# Editing a minibinder against sorting nexin-3

The surface this minibinder covers on sorting nexin-3, from Neurospora crassa, is part helix and part loop, with charged side chains scattered among aromatic ones. The binder is a helical protein of 81 residues. All structures here are computed, and their implications for binding are estimates that no experiment has checked.

Target sequence: MQSLPDTRQQSFDEIYGPPENFLEIEVRNPRTHGIGRHMYTDYEIVCRTNIPAFKLRQSTVRRRYSDFEYFRDILERESARVTIPPLPGKVFTNRFSDDVIEGRRAGLEKFLKIVVGHPLLQTGSKVLAAFVQDPNWDRNAW

Starting binder sequence: SKLLEEQVYDIVQESGGFEELRDRLIDFVLDNGLNAKQFKSMLKTTIENGDDFSEDDREVFRELLKDPDKALSQVYKEYNQ

Modelled complex:
Amino acid sequence: MQSLPDTRQQSFDEIYGPPENFLEIEVRNPRTHGIGRHMYTDYEIVCRTNIPAFKLRQSTVRRRYSDFEYFRDILERESARVTIPPLPGKVFTNRFSDDVIEGRRAGLEKFLKIVVGHPLLQTGSKVLAAFVQDPNWDRNAW
Amino acid sequence: SKLLEEQVYDIVQESGGFEELRDRLIDFVLDNGLNAKQFKSMLKTTIENGDDFSEDDREVFRELLKDPDKALSQVYKEYNQ
Repeated sequence: MQSLPDTRQQSFDEIYGPPENFLEIEVRNPRTHGIGRHMYTDYEIVCRTNIPAFKLRQSTVRRRYSDFEYFRDILERESARVTIPPLPGKVFTNRFSDDVIEGRRAGLEKFLKIVVGHPLLQTGSKVLAAFVQDPNWDRNAW
Repeated sequence: SKLLEEQVYDIVQESGGFEELRDRLIDFVLDNGLNAKQFKSMLKTTIENGDDFSEDDREVFRELLKDPDKALSQVYKEYNQ
């Protein structure tokens, strides 16, 4: 039974703990909605972070590929000196094949990890936190 | 066929991004029951008039032109028409 006050001894975590900031981004759980011509796939964005640019320590939102198109365009307008990476490949047919859905999931995750983790975008972009965390994000408002 | 090309031209000029362009072109195919020859003409018109779209966007349509019969078949199959 340990009875020593915390102020007398540093815990192992205090000496060897992780960096003060953390940021975990995941794109997962593709879902296809609608029927016929109204079909589309969206993806779940999960964000866990203590970085002050993001209002929530944990959040989950859903976004479709065209939302990422709008988001990337807005980022480029906001951030003239930051190179914004490309989105994963665009497709015309087979949009609902497992290969396309998974390829987009992985590429969108890679894209987000780069932009969400970029210090100049964290401090300079207003759209970044909204896109990643706001379930009521309206792509036409930006 | 000239009317078809004019309608495709309008779709290309009016679309604000690749996903919108794609959706409207697919609607055009389905609404008009395009055959392979017409579909190929649509793709060529899209590429030729797509200056406002990136080279990567236009390349998607060039890849479809390598086998337009297969691409058209995939469109009809995907939308269960």

At the start, binder Leu25, Ile26, Phe39, Phe61 and Leu64 gather around Phe92, in a target loop. The binder's second helix pairs Glu19 with target Arg104, and Asp27 and Asp31 with target Arg37. Each variant is made from the running best and compared with it.

## R22S + S41E + T45V + Q74K

What happens when these edits are made to the starting design? Predicted affinity rises, and the variant becomes the running best. Binder Arg22, on the second helix, sits close to the equally positive target Arg95. Serine replaces that pairing with a hydrogen bond, and binder Glu19 gains a salt bridge to the same arginine.

Binder positions 41 and 45 make no lasting target contact, and Lys74 meets target Thr93 more loosely than glutamine does. Relief of charge repulsion is the likeliest explanation, though R22S is not tested alone.

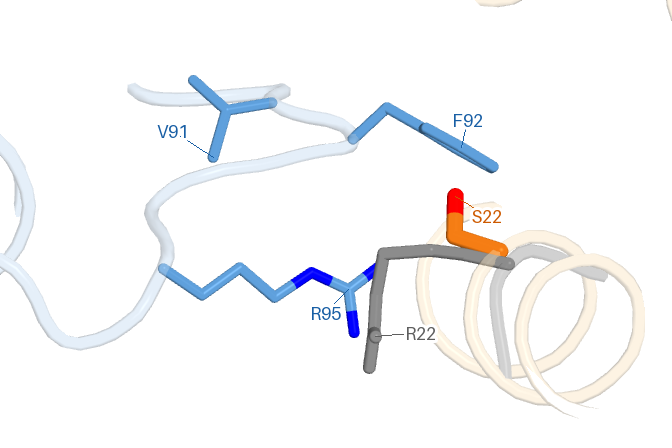
R22S beside target Val91, Phe92 and Arg95, with the old side chain in gray, the new one in orange and target residues in blue. In every panel, a dashed line is a polar contact in that particular model; a bond that most other predictions lack is treated as absent in the text.

## E19Y + D27Y + A71Q + E78Y

How does the binder fare with three acids turned to tyrosine and a glutamine at 71? It ranks far lower. Binder Tyr19 touches target Ser66 but loses glutamate's salt bridges to target Arg95 and Arg104, while binder Tyr78 gives up hydrogen bonds to the backbone of target Asn94 and Arg95. New hydrogen bonds from binder Tyr27 and Gln71 apparently cannot make up the difference.

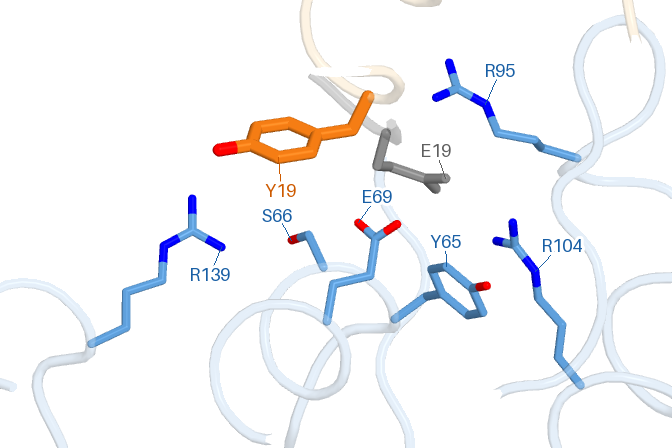
E19Y with target Tyr65, Ser66, Glu69, Arg95 and Arg104.

## F18Y

Does a hydroxyl on binder Phe18 matter? Predicted affinity stays about level, and the edit is not kept. Either ring rests against target Lys90 and Val91, and tyrosine adds hydrogen bonds to the backbone of target Val91 and Phe92. These may only repay the cost of taking polar groups out of water.

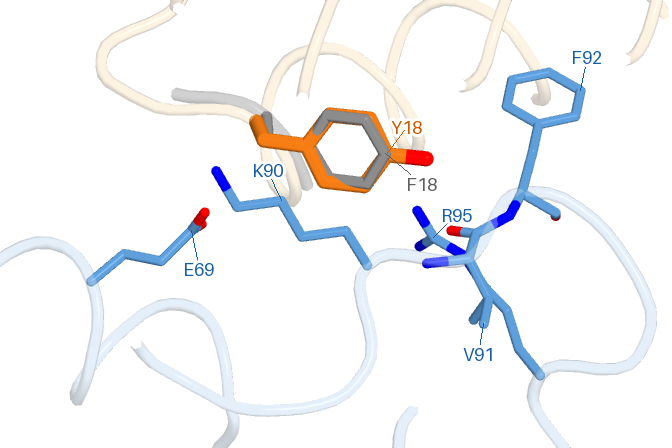
F18Y among target Glu69, Lys90, Val91 and Phe92.

## E19A

What if binder Glu19 is trimmed to alanine? The variant is expected to be a weaker binder. The backbone hydrogen bond to target Glu69 survives, but the salt bridges to target Arg95 and Arg104 disappear, as does contact with target Tyr65. As a lone edit, this is the clearest evidence that the glutamate side chain matters, probably because it offsets the arginines' charge.

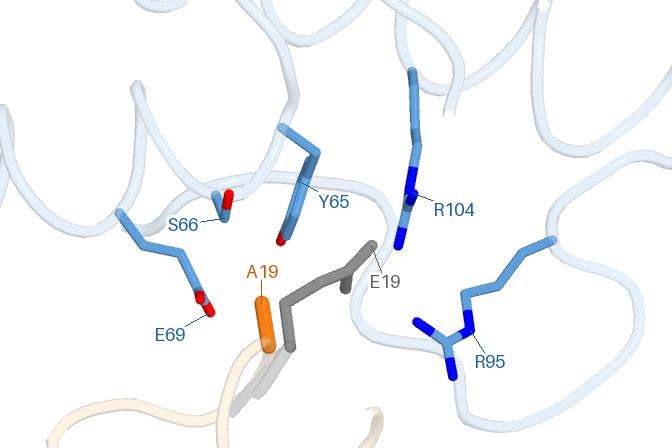
E19A near target Tyr65, Ser66, Glu69, Arg95 and Arg104.

## S22R + D27A + V29A + K74E

What comes of restoring binder Arg22 alongside two alanines and a charge reversal? The variant ranks far lower, with no reliable placement on the target. Renewed repulsion from target Arg95 is plausible, but the starting design accommodates that same arginine, so the other edits may share responsibility.

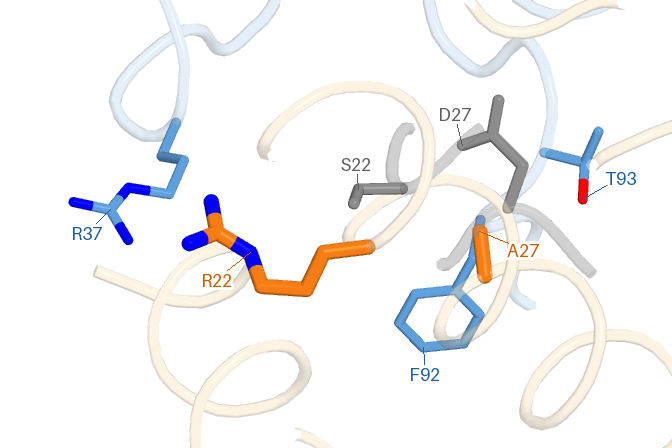
S22R + D27A, with the old binder laid onto the new pose, near target Arg37, Phe92 and Thr93.

## E6K + Q7E + S22A + A71N

And with alanine at 22, two first-helix edits and asparagine at 71? The set is predicted to be tolerated, leaving the running best unchanged. Binder Ala22 still touches target Phe92 but cannot make serine's hydrogen bond to target Arg95. The other edited positions have little or no target contact. This suggests that being rid of arginine at 22 matters more than having a hydroxyl there.

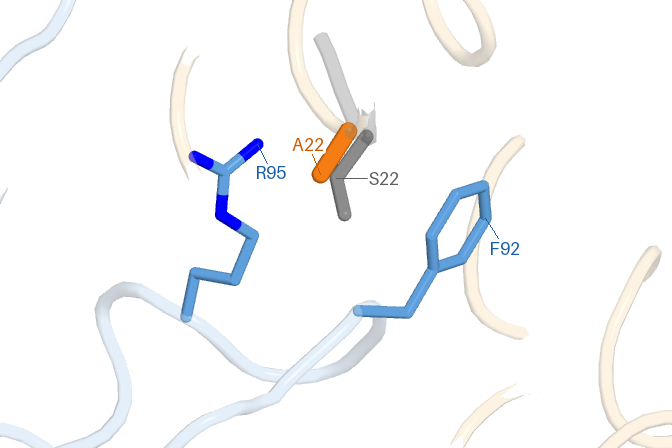
S22A next to target Phe92 and Arg95.

## E19D + S22H + K74N + E78F

Where do these edits to the second and fifth helices lead? Predicted affinity falls sharply, and the complex is too uncertain for its contacts to be read. Aspartate keeps the charge of binder Glu19 with less reach toward the target's arginines, and phenylalanine cannot reproduce the side-chain hydrogen bonds of binder Glu78. Either could contribute, as could the bulkier histidine at 22.

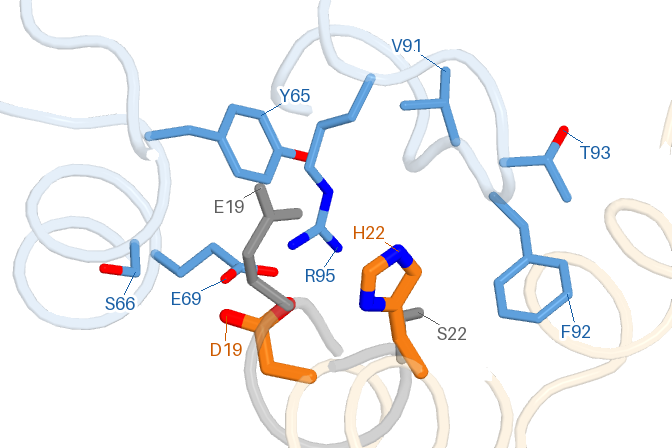
E19D + S22H with target Tyr65, Ser66, Glu69, Phe92 and Arg95.

## G16N + D31E + N35D + K74I

What do two loop edits, a longer acid and an isoleucine do together? The variant ranks about the same and is set aside. Binder Asn16 reaches target Tyr70, binder Glu31 retains the salt bridge to target Arg37, and binder Ile74 leans on target Thr93. Binder position 35 stays off the interface. The added contacts do not explain why the outcome is flat.

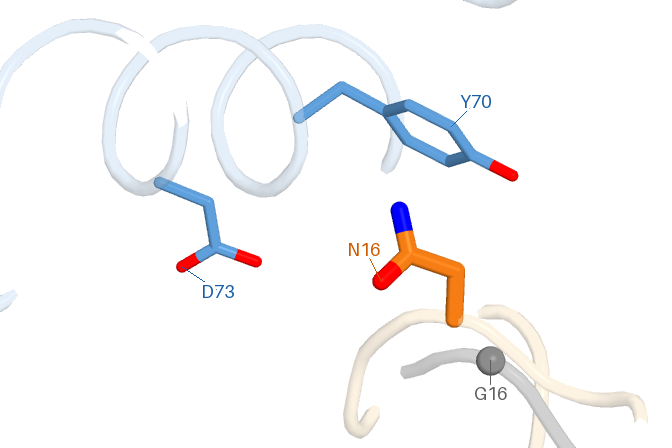
G16N beside target Tyr70 and Asp73.

## E19I + I26W + V60S + E78F

How does this largely hydrophobic set of replacements do? The variant is expected to be a much weaker binder, and it finds no convincing position on the target. It removes the binder's Glu19 and Glu78, whose polar contacts hydrocarbon side chains cannot replace. Tryptophan at 26 might also crowd target Phe92, and serine at 60 offers target Lys90 less surface than valine, but these effects cannot be separated.

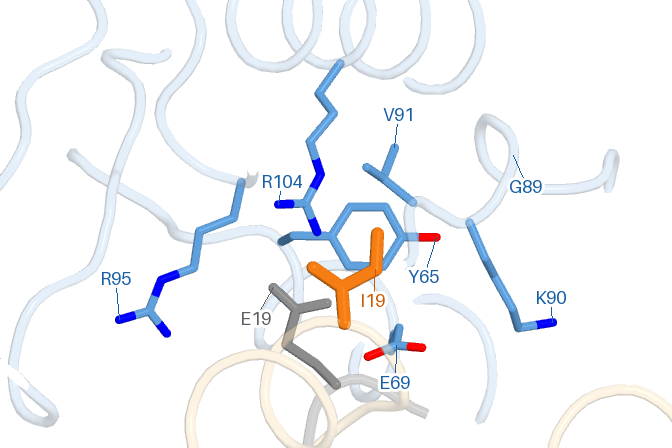
E19I among target Tyr65, Glu69, Lys90, Arg95 and Arg104.

## L30Y

Does an aromatic ring in place of binder Leu30 change anything? Predicted affinity hardly moves, so leucine stays. Both side chains lie against target Arg37, which suggests that this second-helix site accepts either shape.

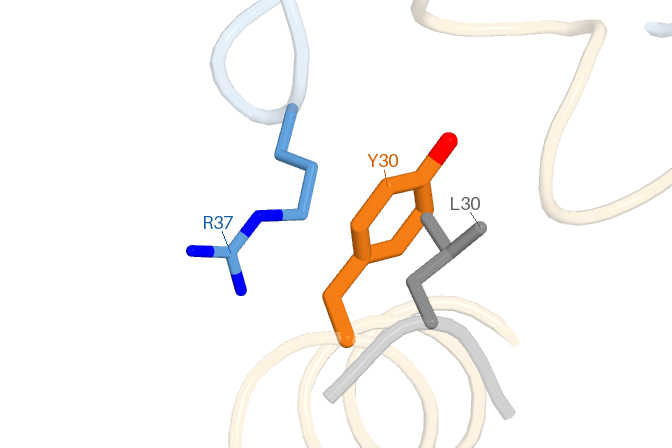
L30Y next to target Arg37.

## G17T

What if binder Gly17, in the loop just before the second helix, becomes threonine? The edit is predicted to be advantageous and joins the running best. Glycine only grazes target Glu69, whereas threonine hydrogen-bonds to it and nestles against both it and target Tyr70. Binder Glu20 also comes into contact with that tyrosine. With a hydroxyl and a methyl group, threonine seems well suited to an acid beside an aromatic ring.

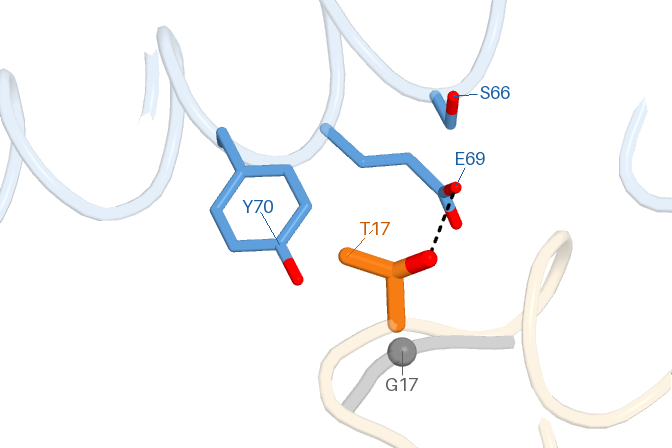
G17T with target Ser66, Glu69 and Tyr70.

## D31E

What does lengthening binder Asp31 to glutamate do by itself? The variant ranks about level and is not adopted. The longer side chain adds close contact with target Arg37, but both acids form the salt bridge, so extra reach appears unnecessary.

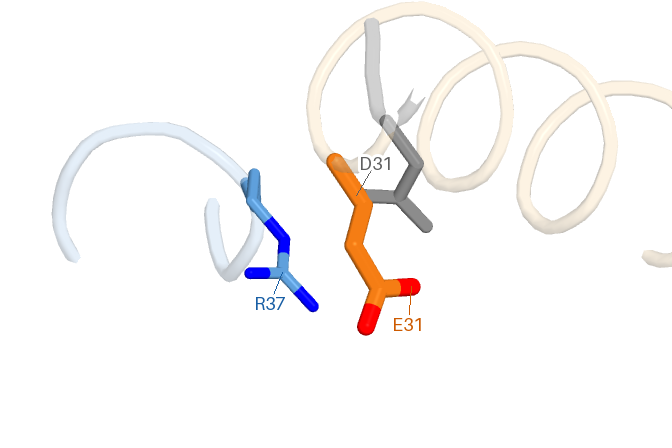
D31E beside target Arg37.

## T17G + D31E + D52H + A71N

What follows when glycine returns to 17 with edits at 31, 52 and 71? Predicted affinity falls steeply. The binder loses threonine's hold on target Glu69 and Tyr70, and its Glu31 now only brushes target Arg37. Binder Asp57 and Val60 also lose their packing against target Lys90, while binder positions 52 and 71 still have little or no contact. Losing threonine probably contributes, but the loosening extends well beyond it.

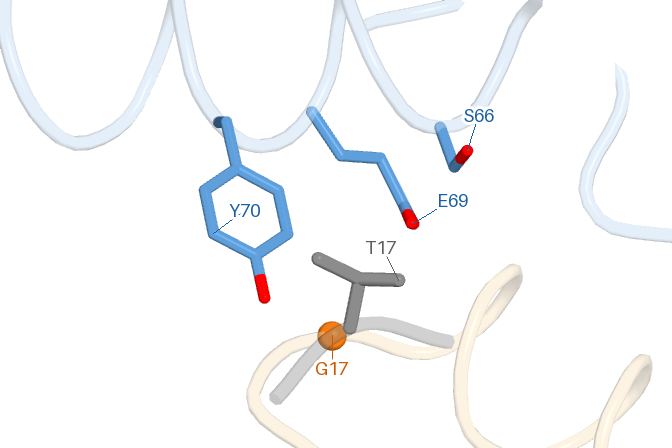
T17G near target Ser66, Glu69 and Tyr70.

## G16K + T17M + V60W + Y79N

How do three larger side chains and a smaller one at 79 fare? The variant ranks far lower. Binder Lys16 and Met17 both touch target Tyr70, but methionine lacks threonine's hydrogen bond to target Glu69. Binder Trp60 keeps valine's partners, while binder Asn79 gives up tyrosine's contacts with target Arg37 and Phe96. The salt bridge from binder Glu19 to target Arg95 also goes. Added bulk seems a poor substitute for these specific interactions.

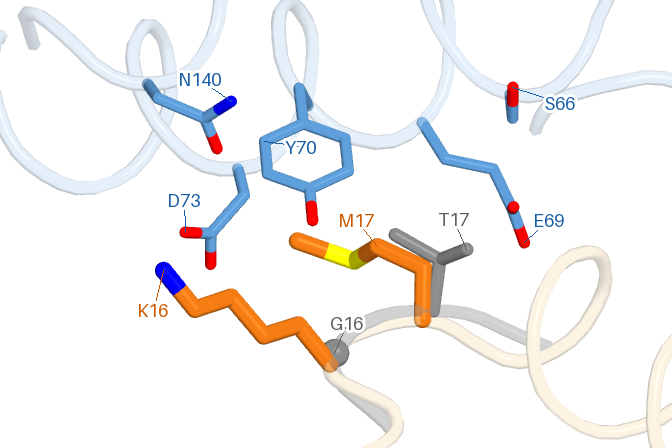
T17M + G16K with target Ser66, Glu69, Tyr70 and Asp73.

## T17G + V29I + T46I + D57S

What about glycine at 17 with two isoleucines and a serine? This combination is predicted to be tolerated, and the running best stands. Threonine's contacts vanish again, but binder Ile29 now reaches target Phe92. Binder Ser57 trades a salt bridge to target Lys90 for a hydrogen bond, and that lysine gains a salt bridge from binder Asp56 and a hydrogen bond from binder Ser54. Binder position 46 remains out of contact. The gains may offset the loss at 17, whose cost seems to depend on the accompanying edits.

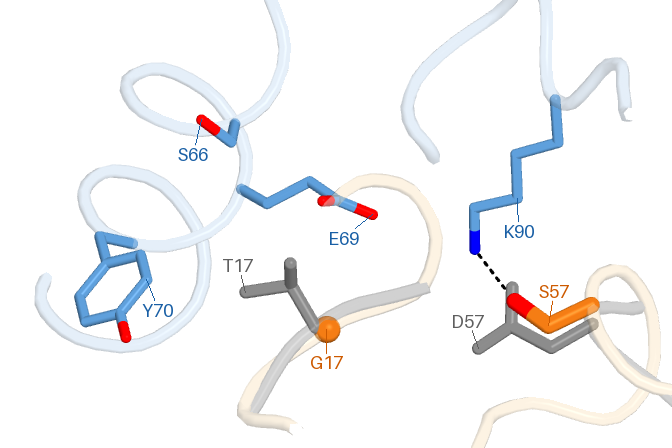
T17G + D57S with target Ser66, Glu69, Tyr70 and Lys90.

## G16N + D31E + D52H + A71N

What happens when asparagine at 16 accompanies the edits at 31, 52 and 71? Predicted affinity rises slightly, making this the running best. Binder Asn16 rests against target Tyr70 and hydrogen-bonds to it, where glycine scarcely reaches. Binder Glu31 keeps the salt bridge to target Arg37, and binder His52 and Asn71 add no firm contact. Asn16 is a plausible source of the small gain, although it is never tested alone and an earlier set containing it changes little.

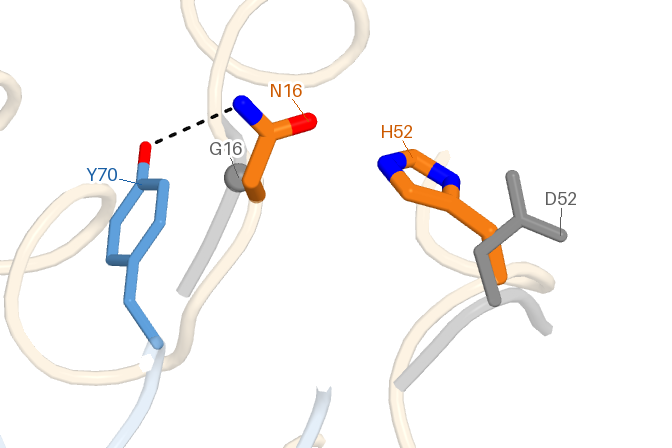
G16N + D52H, shown with target Tyr70.

## The design that emerges

The best design overall carries G16N + G17T + R22S + D31E + S41E + T45V + D52H + A71N + Q74K. It is expected to be a far stronger binder than the starting design, and its interface is modeled with confidence.

Final binder sequence: SKLLEEQVYDIVQESNTFEELSDRLIDFVLENGLNAKQFKEMLKVTIENGDHFSEDDREVFRELLKDPDKNLSKVYKEYNQ

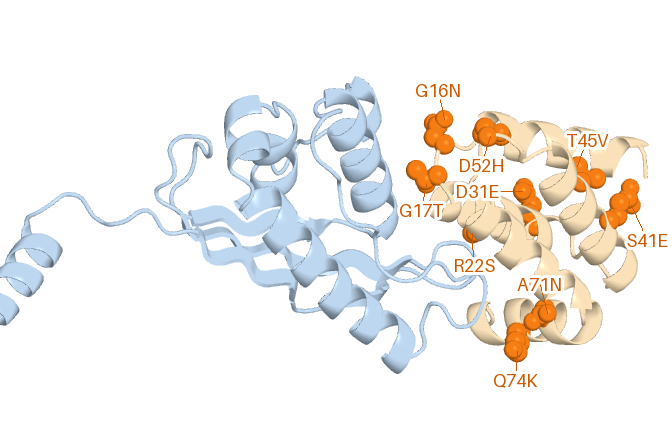
The whole final complex, with the target in pale blue, the binder in pale orange and side chains that differ from the start as orange spheres.

## What this target wants from a binder

The predictions favor a hydrophobic cradle for target Phe92, with acids facing the positive charges around it. Binder Leu25, Ile26, Phe39, Phe61, Leu64 and Val75 form that cradle, though none is edited alone. The best-supported acid is binder Glu19, which bridges target Arg95 and Arg104. Nearby, binder position 22 does well with a small, neutral serine or alanine.

Facing target Glu69 and Tyr70, the predictions favor compact hydrogen-bonding residues in the binder's loop: threonine at 17 and, less certainly, asparagine at 16. They accept phenylalanine or tyrosine at binder position 18, leucine or tyrosine at 30, and either acid at 31.

They argue against removing binder Glu19. On the weaker evidence of combined edits, they also discourage arginine or histidine at 22, long side chains at 16 and 17, and replacing binder Glu78 or Tyr79, which meet the target's loops through hydrogen bonds to the backbone and aromatic packing, respectively.